# Nanobody mutations at the interface with an EthD family reductase

The target is an EthD family reductase from Actinomycetes.

Target sequence: MTVKLMVLYTQPVDGDAFDEHYLGVHAPLVEAVPGLQRWESARVSGAADGGESTFHRVAELYFTDMESLEAALGSDEGRATGRDYRQIAPPGSRMFIAALDE

Starting nanobody (VHH), numbered sequentially along the chain: AVQLQASGGGFVQPGGSLRLSCAASGFSISNYAMGWFRQAPGKEREFVSSITSGGAYTNYADSVKGRFTISRDNSKNTVYLQMNSLRAEDTATYYCAKLVIDPYAGNYDYWGQGTQVTVSS

Computed backbone of the complex, before any changes:
Amino acid sequence: MTVKLMVLYTQPVDGDAFDEHYLGVHAPLVEAVPGLQRWESARVSGAADGGESTFHRVAELYFTDMESLEAALGSDEGRATGRDYRQIAPPGSRMFIAALDE
Amino acid sequence: AVQLQASGGGFVQPGGSLRLSCAASGFSISNYAMGWFRQAPGKEREFVSSITSGGAYTNYADSVKGRFTISRDNSKNTVYLQMNSLRAEDTATYYCAKLVIDPYAGNYDYWGQGTQVTVSS
């Protein structure tokens, strides 16, 4: 694994409704993305300091290299995933690309 | 100051060929996926083709597969679109773009005036 796409979703108005759509609609779109080696998503249960978290959900998508990530996001399936992201991601949600330490 | 300048358009008869060029300035294309889009009058801009930062992968809209070939020369900071077997429905203004992965970053696809391709008898 040499790169991952990290997606941080901020708090939505209704976290349970967000997760229902995410697991029922968004996750199947992610799973169809070509070249995806593995992925994980998790609902944030809280901040480490015991307070409320800025973020509701974290996803991490793993690809062999930067070019396979680029090709995946440029595919029909990747563009469909991106369209759904734009519909559901609350303001302040972010994406990051990270290179894994080997 | 990111700039992308498309050129090489013109008039061509159906079945003809054209090669478009996109010269980039203000950034190195070697770090980015690049793409071609087109817009006919009264229509939304549509995806034509893309190529990954190192050139290992390409994508094409179904309407152009087998007829168009995207390529890049990172040493010239330039992307190309070879268009063969042109049809009337390929008539449009063609734009190149730097592709942005984060859709919340707004519209980071920068393109200049584009280049006109007209396919007519």

All structures and mutation effects described here come from computational prediction, not from measurement.

## The CDR2 loop and CDR3 positions 101 and 102

The first variant is T52Y. In the starting design, binder T52 hydrogen-bonds to target E67 and lies against E67, E70 and A71 on a helix. Predicted binding is sharply reduced. The model cannot place the variant reliably, probably because a tyrosine ring is too large for a position so close to the helix.

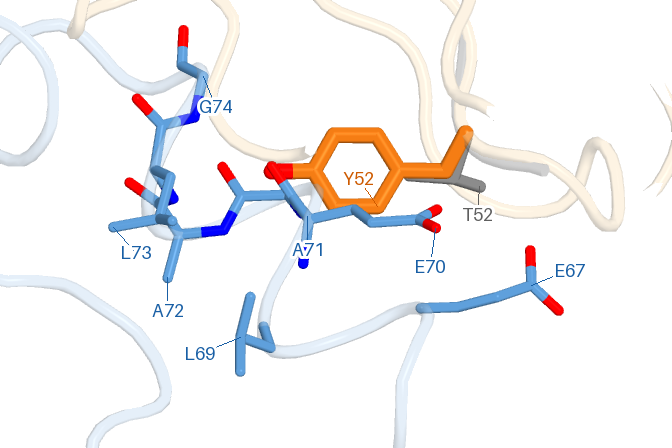
T52Y laid onto the parent's pose, with the old side chain in gray, the new one in orange and target residues, including E67, E70 and A71, in blue. These views use one predicted model apiece and draw its polar contacts as dashes; the discussion ignores those that don't recur across predictions.

A33V+T52N+N59Q+I101M alters T52 together with binder A33, which touches target E70, N59, which touches target G74, and I101, which rests on target L73 and I97. The variant comes out far behind in the prediction. No dependable complex emerges, and the loss cannot be assigned to one mutation.

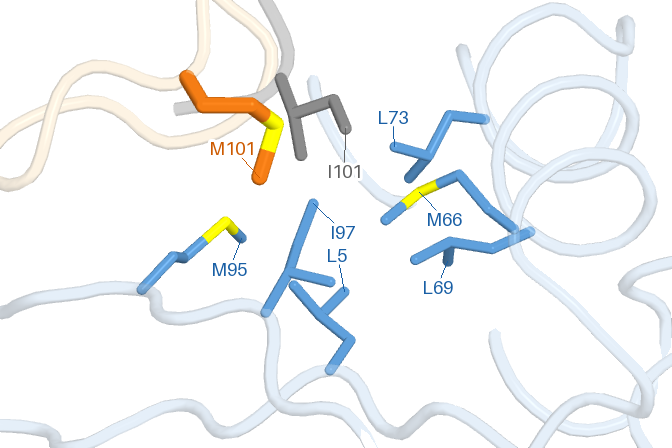
I101M with target L5, L73, M95 and I97.

I101E changes only the isoleucine that meets target L73 and I97. It is predicted to diminish binding greatly, leaving the binder's placement uncertain. A likely cause is the cost of burying a charged carboxylate among nonpolar side chains.

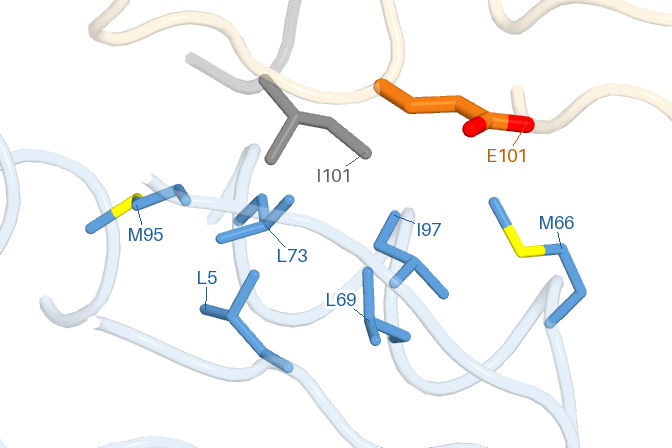
I101E with target L5, L73, M95 and I97.

G54A+D102K replaces a glycine whose backbone hydrogen-bonds to target E67 and an aspartate with no consistent target contact. By the model, this variant is much less likely to bind, and it has no settled position. Either the loss of glycine's flexibility or the charge reversal in CDR3 could be responsible.

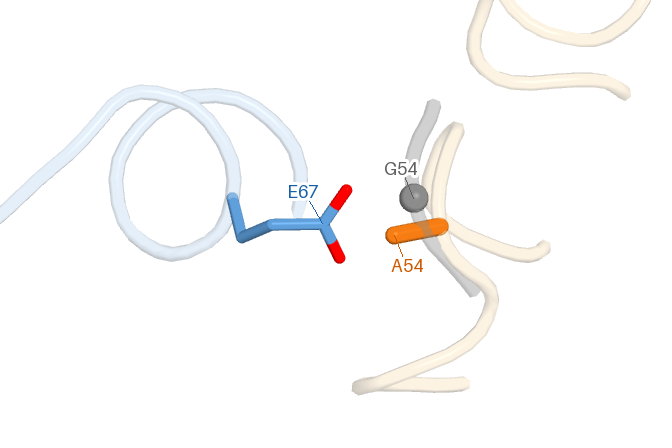
G54A beside target E67.

In N31S+G54N+Y57R+N59S, the same glycine changes along with N31, which grazes target E70, Y57, which covers target E67, S68 and A71, and N59, next to target G74. Predicted binding falls steeply, and no reliable complex forms. Losing the flat tyrosine ring from the helix surface may contribute, though its effect is not isolated.

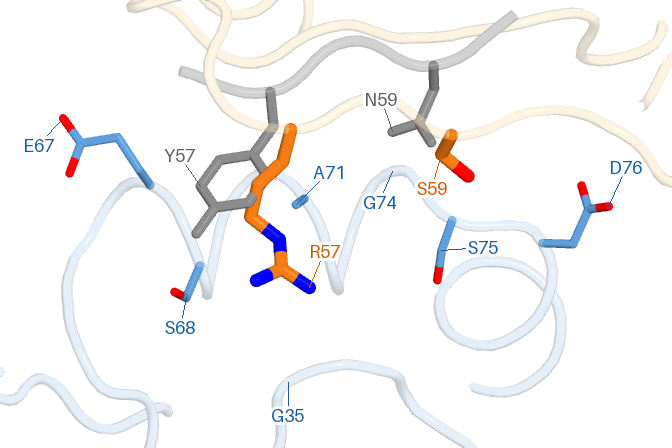
Y57R and N59S with target E67, S68, A71 and G74.

T52S+G54R changes two residues that hydrogen-bond to target E67, the threonine through its side chain and the glycine through its backbone. The pair comes out ahead in the prediction and becomes the parent. Both bonds survive, with S52 now resting only against E67 and R54 adding contact with it. In CDR3, the backbones of P103 and Y104 gain hydrogen bonds to target M95 and Y85, respectively. A smaller hydroxyl side chain may let the binder settle differently, but neither mutation can be credited alone. Position 54 evidently does not require glycine.

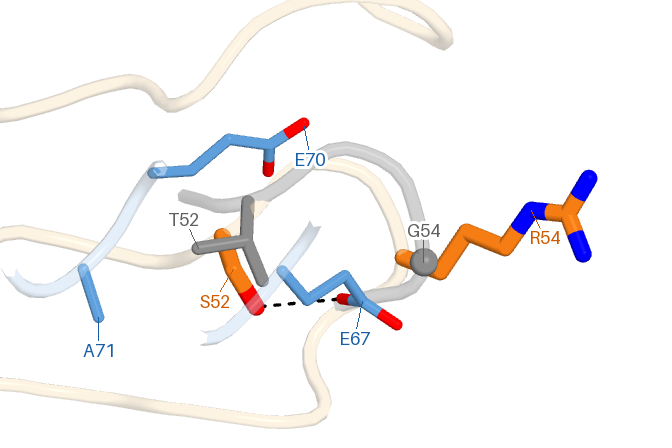
T52S and G54R with target E67, E70 and A71.

## Positions 56 to 59 and the CDR3 tip

S52T+A56S+Y104N+A105L affects both loops. In the parent, S52 and the A56 backbone bond to target E67, Y104 contacts target R94 and bonds through its backbone to Y85, and the A105 backbone bonds to target R86. Predicted binding is reduced. S56 adds a hydrogen bond to E67 and N104 forms one to R94, but the backbone bonds to Y85 and R86 disappear. The new polar contacts seem not to repay what CDR3 gives up.

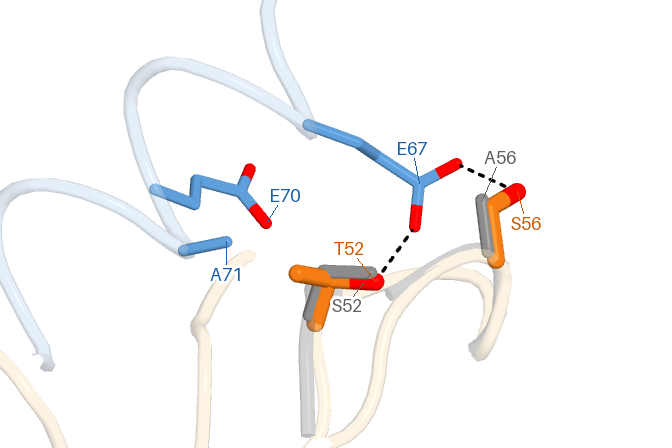
S52T and A56S with target E67, E70 and A71.

Y57L+D102L puts leucine in place of the tyrosine over target E67, S68 and A71 and of an aspartate that only brushes target M95. The variant falls far behind the parent in the prediction, with no trustworthy docking. Leucine may cover the helix less well than an aromatic ring, or D102 may help shape CDR3.

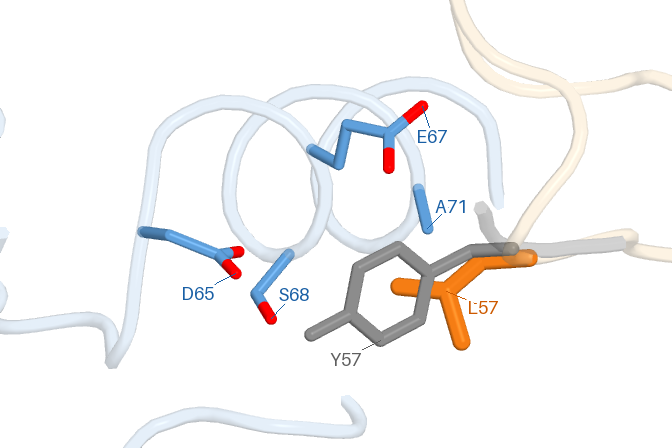
Y57L with target D65, E67, S68 and A71.

S50H+G55L+Y57Q+N59T changes Y57 together with S50, which lightly touches target G74, G55, whose backbone bonds to target E67, and N59, which now bonds to the backbone of target A71. The model finds binding far less likely and settles on no arrangement. Larger side chains at 50 and 55 could crowd the loop, and the ring at 57 is again missing.

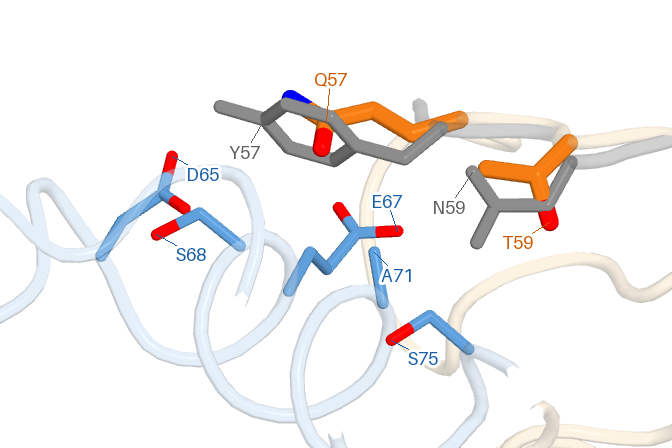
Y57Q and N59T laid onto the parent's pose, with target E67, S68, A71 and S75.

P103L+Y104F+G106A+Y108R is confined to CDR3. Binder P103 shares a backbone-to-backbone hydrogen bond with target M95, Y104 engages target Y85 and R94, and G106 and Y108 lie at the fringe of target R86. These mutations are predicted to diminish binding. L103 loses steady contact, and F104 moves to target E70, L73 and G74. Although the A106 backbone bonds to R86, binder D62 ends up near the like-charged target D76. The shifted arrangement, lacking the M95 bond, probably fits less well.

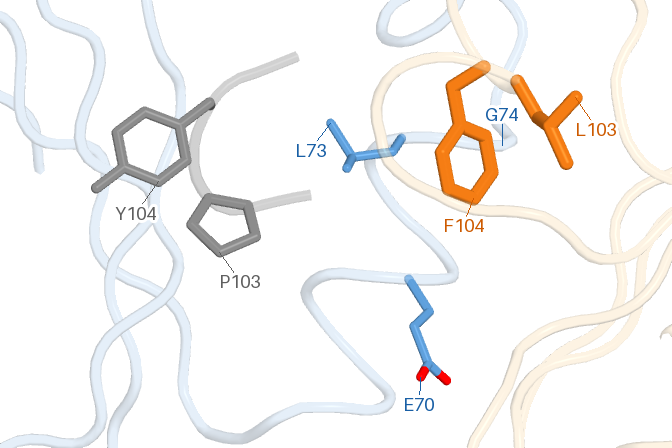
Y104F and P103L, with the parent laid onto the new pose, beside target E70, L73 and G74.

## Position 107 and the surface around target L73

N107W replaces an asparagine that touches target L73, hydrogen-bonds to the backbones of L73 and G78, and bonds through its own backbone to R86. Predicted binding is improved, and the mutation is carried forward. Tryptophan keeps these bonds while contacting target L5, L73, G78, T81, G82 and M95. Its indole appears to fill a largely nonpolar pocket while still offering a hydrogen-bond donor, which seems to outweigh the loss of binder A105's bond to R86.

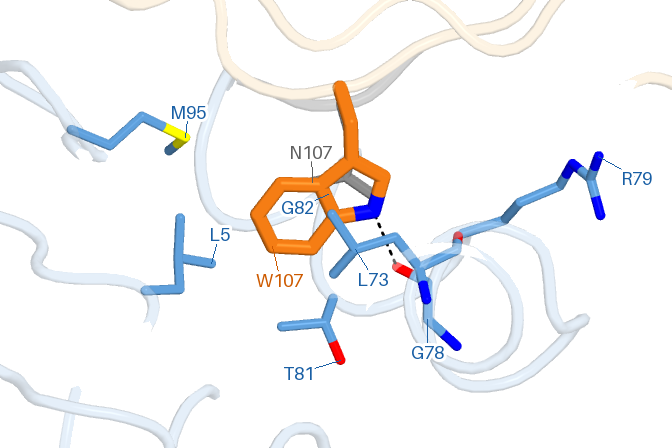
N107W with target L5, L73, G78, T81, G82 and M95.

A56P+Y57K+N59I+W107N changes that tryptophan and three CDR2 residues: A56, backbone-bonded to target E67, Y57 on the same helix, and N59, now only skimming target A71. The variant comes out far behind in the prediction. N107 retains the hydrogen bonds but loses most of the pocket contact. Proline has no backbone NH, and both positions 55 and 56 lose their bonds to E67. These losses probably combine, despite a new bond from K57 to target S68.

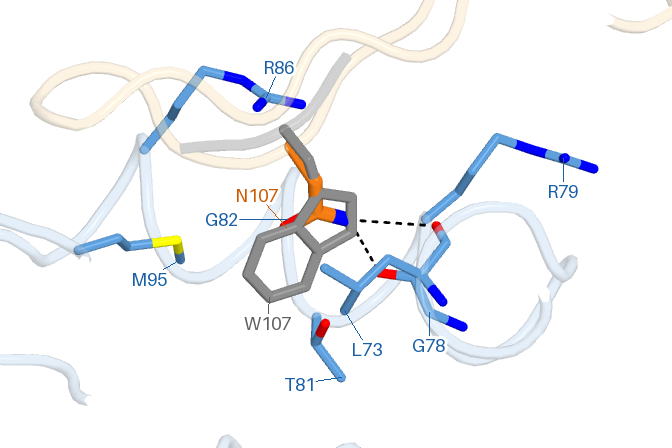
W107N with target L73, G78, T81, G82, R86 and M95.

## Position 53 and the flanks of CDR3

In S53R+P103E+A105E+D109F, the outgoing S53 hydrogen-bonds to target E70, P103 pairs with the backbone of target M95, A105 grazes target Y85 and R86, and D109 forms a salt bridge with target R79. The set is predicted to boost binding and becomes the parent. R53 forms a salt bridge with E70 and lies along target M66 and E67, while F109 trades its predecessor's salt bridge for packing against target G74 and R79. Contacts at 103 and 105 are unchanged. The added contact at 53 or 109 could explain the gain, but this variant does not separate them.

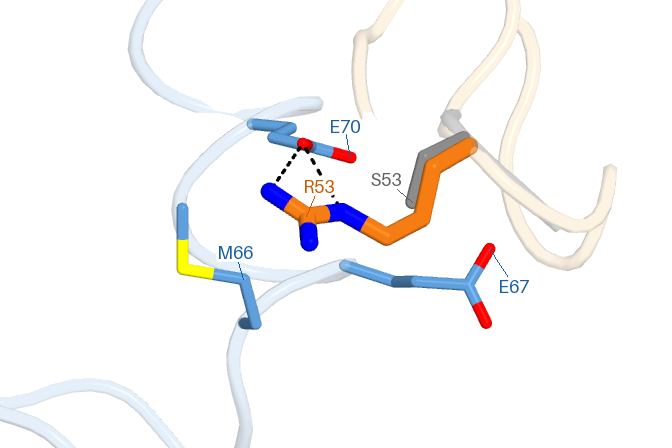
S53R with target M66, E67 and E70.

N31K+E103V alters a residue at the edge of target E70 and the one paired with target M95. Predicted binding is essentially unchanged, so the parent stays. K31 remains peripheral and V103 keeps the backbone bond, suggesting that the main chain matters more than charge at 103.

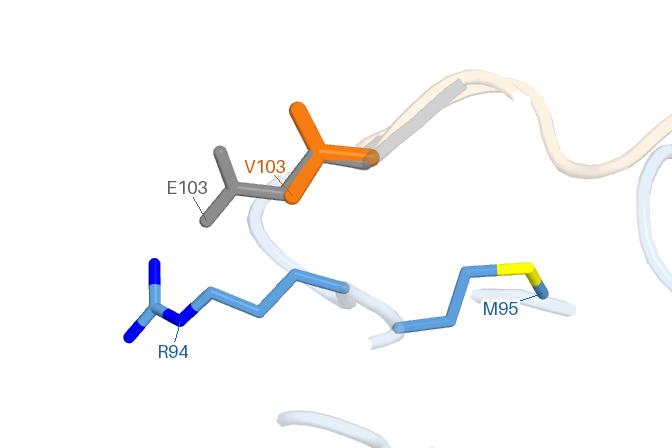
E103V with target R94 and M95.

R53Y+D102Y replaces the arginine paired with target E70 and the aspartate that brushes target M95. By the model, the variant is less likely to bind. Y53 preserves the packing and backbone bond but not the salt bridge, and Y102 still makes little contact. The cause could be a poor fit of the ring at 53 or an effect of position 102 on loop shape.

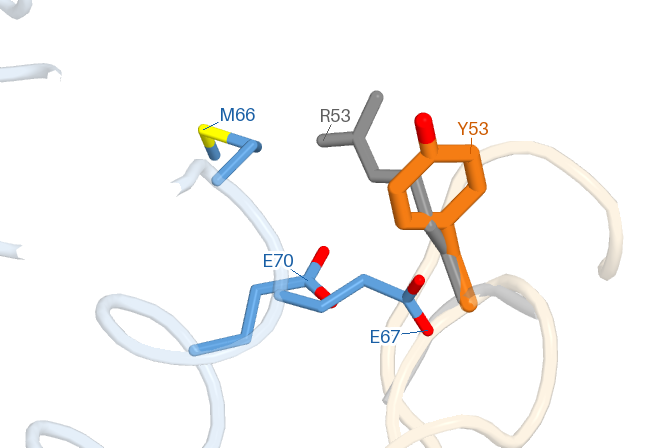
R53Y with target M66, E67 and E70.

R53S alone exchanges the arginine on target M66, E67 and E70 for the original serine. It comes out about level in the prediction, and the parent is retained. S53 hydrogen-bonds to E70 through both side chain and backbone. The salt bridge thus appears dispensable, and the earlier gain probably owes more to the accompanying CDR3 mutations than to S53R.

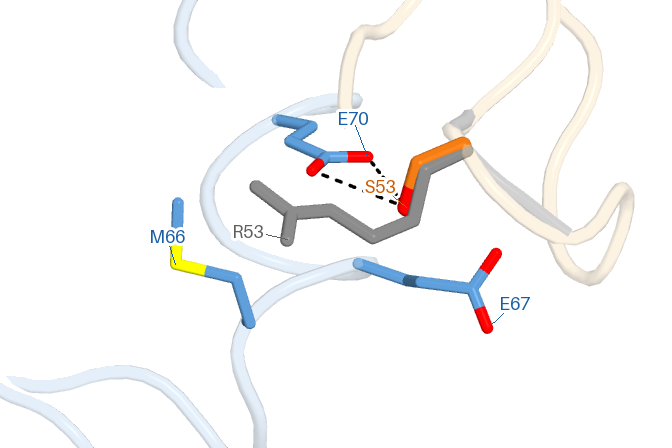
R53S with target M66, E67 and E70.

## The interface as a whole

The best design carries T52S+S53R+G54R+P103E+A105E+N107W+D109F. It comes out far ahead of the starting nanobody in the prediction, and its interface is modelled with confidence.

Final sequence: AVQLQASGGGFVQPGGSLRLSCAASGFSISNYAMGWFRQAPGKEREFVSSISRRGAYTNYADSVKGRFTISRDNSKNTVYLQMNSLRAEDTATYYCAKLVIDEYEGWYFYWGQGTQVTVSS

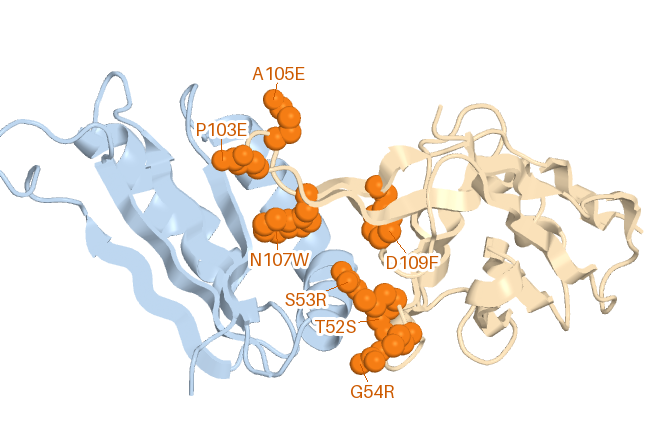
The final complex, with the target in pale blue, the binder in pale orange and side chains that differ from the start as orange spheres.

On the helix bearing target E67, E70 and A71, the predictions favor a CDR2 whose backbone at 54 to 56 can bond to E67. They favor a small hydroxyl side chain at 52 and a polar partner for E70 at 53, either serine or arginine. Arginine is accommodated at 54. Tyrosine seems worth keeping at 57, although every replacement comes with other mutations.

In CDR3, the best-supported choices are tryptophan at 107, in the pocket lined by target L5, L73 and M95, and a nonpolar isoleucine at 101 against target L73 and I97. Position 103 can pair with the M95 backbone as proline, glutamate or valine. Aromatic residues at 104 and 109 rest on target R94 and R79, respectively, though neither is tested alone.

The predictions argue most clearly against bulk at 52 and negative charge at 101. On the weaker evidence of combined mutations, they also disfavor proline at 56 and replacement of D102, a residue whose sparse contacts do not explain its apparent importance.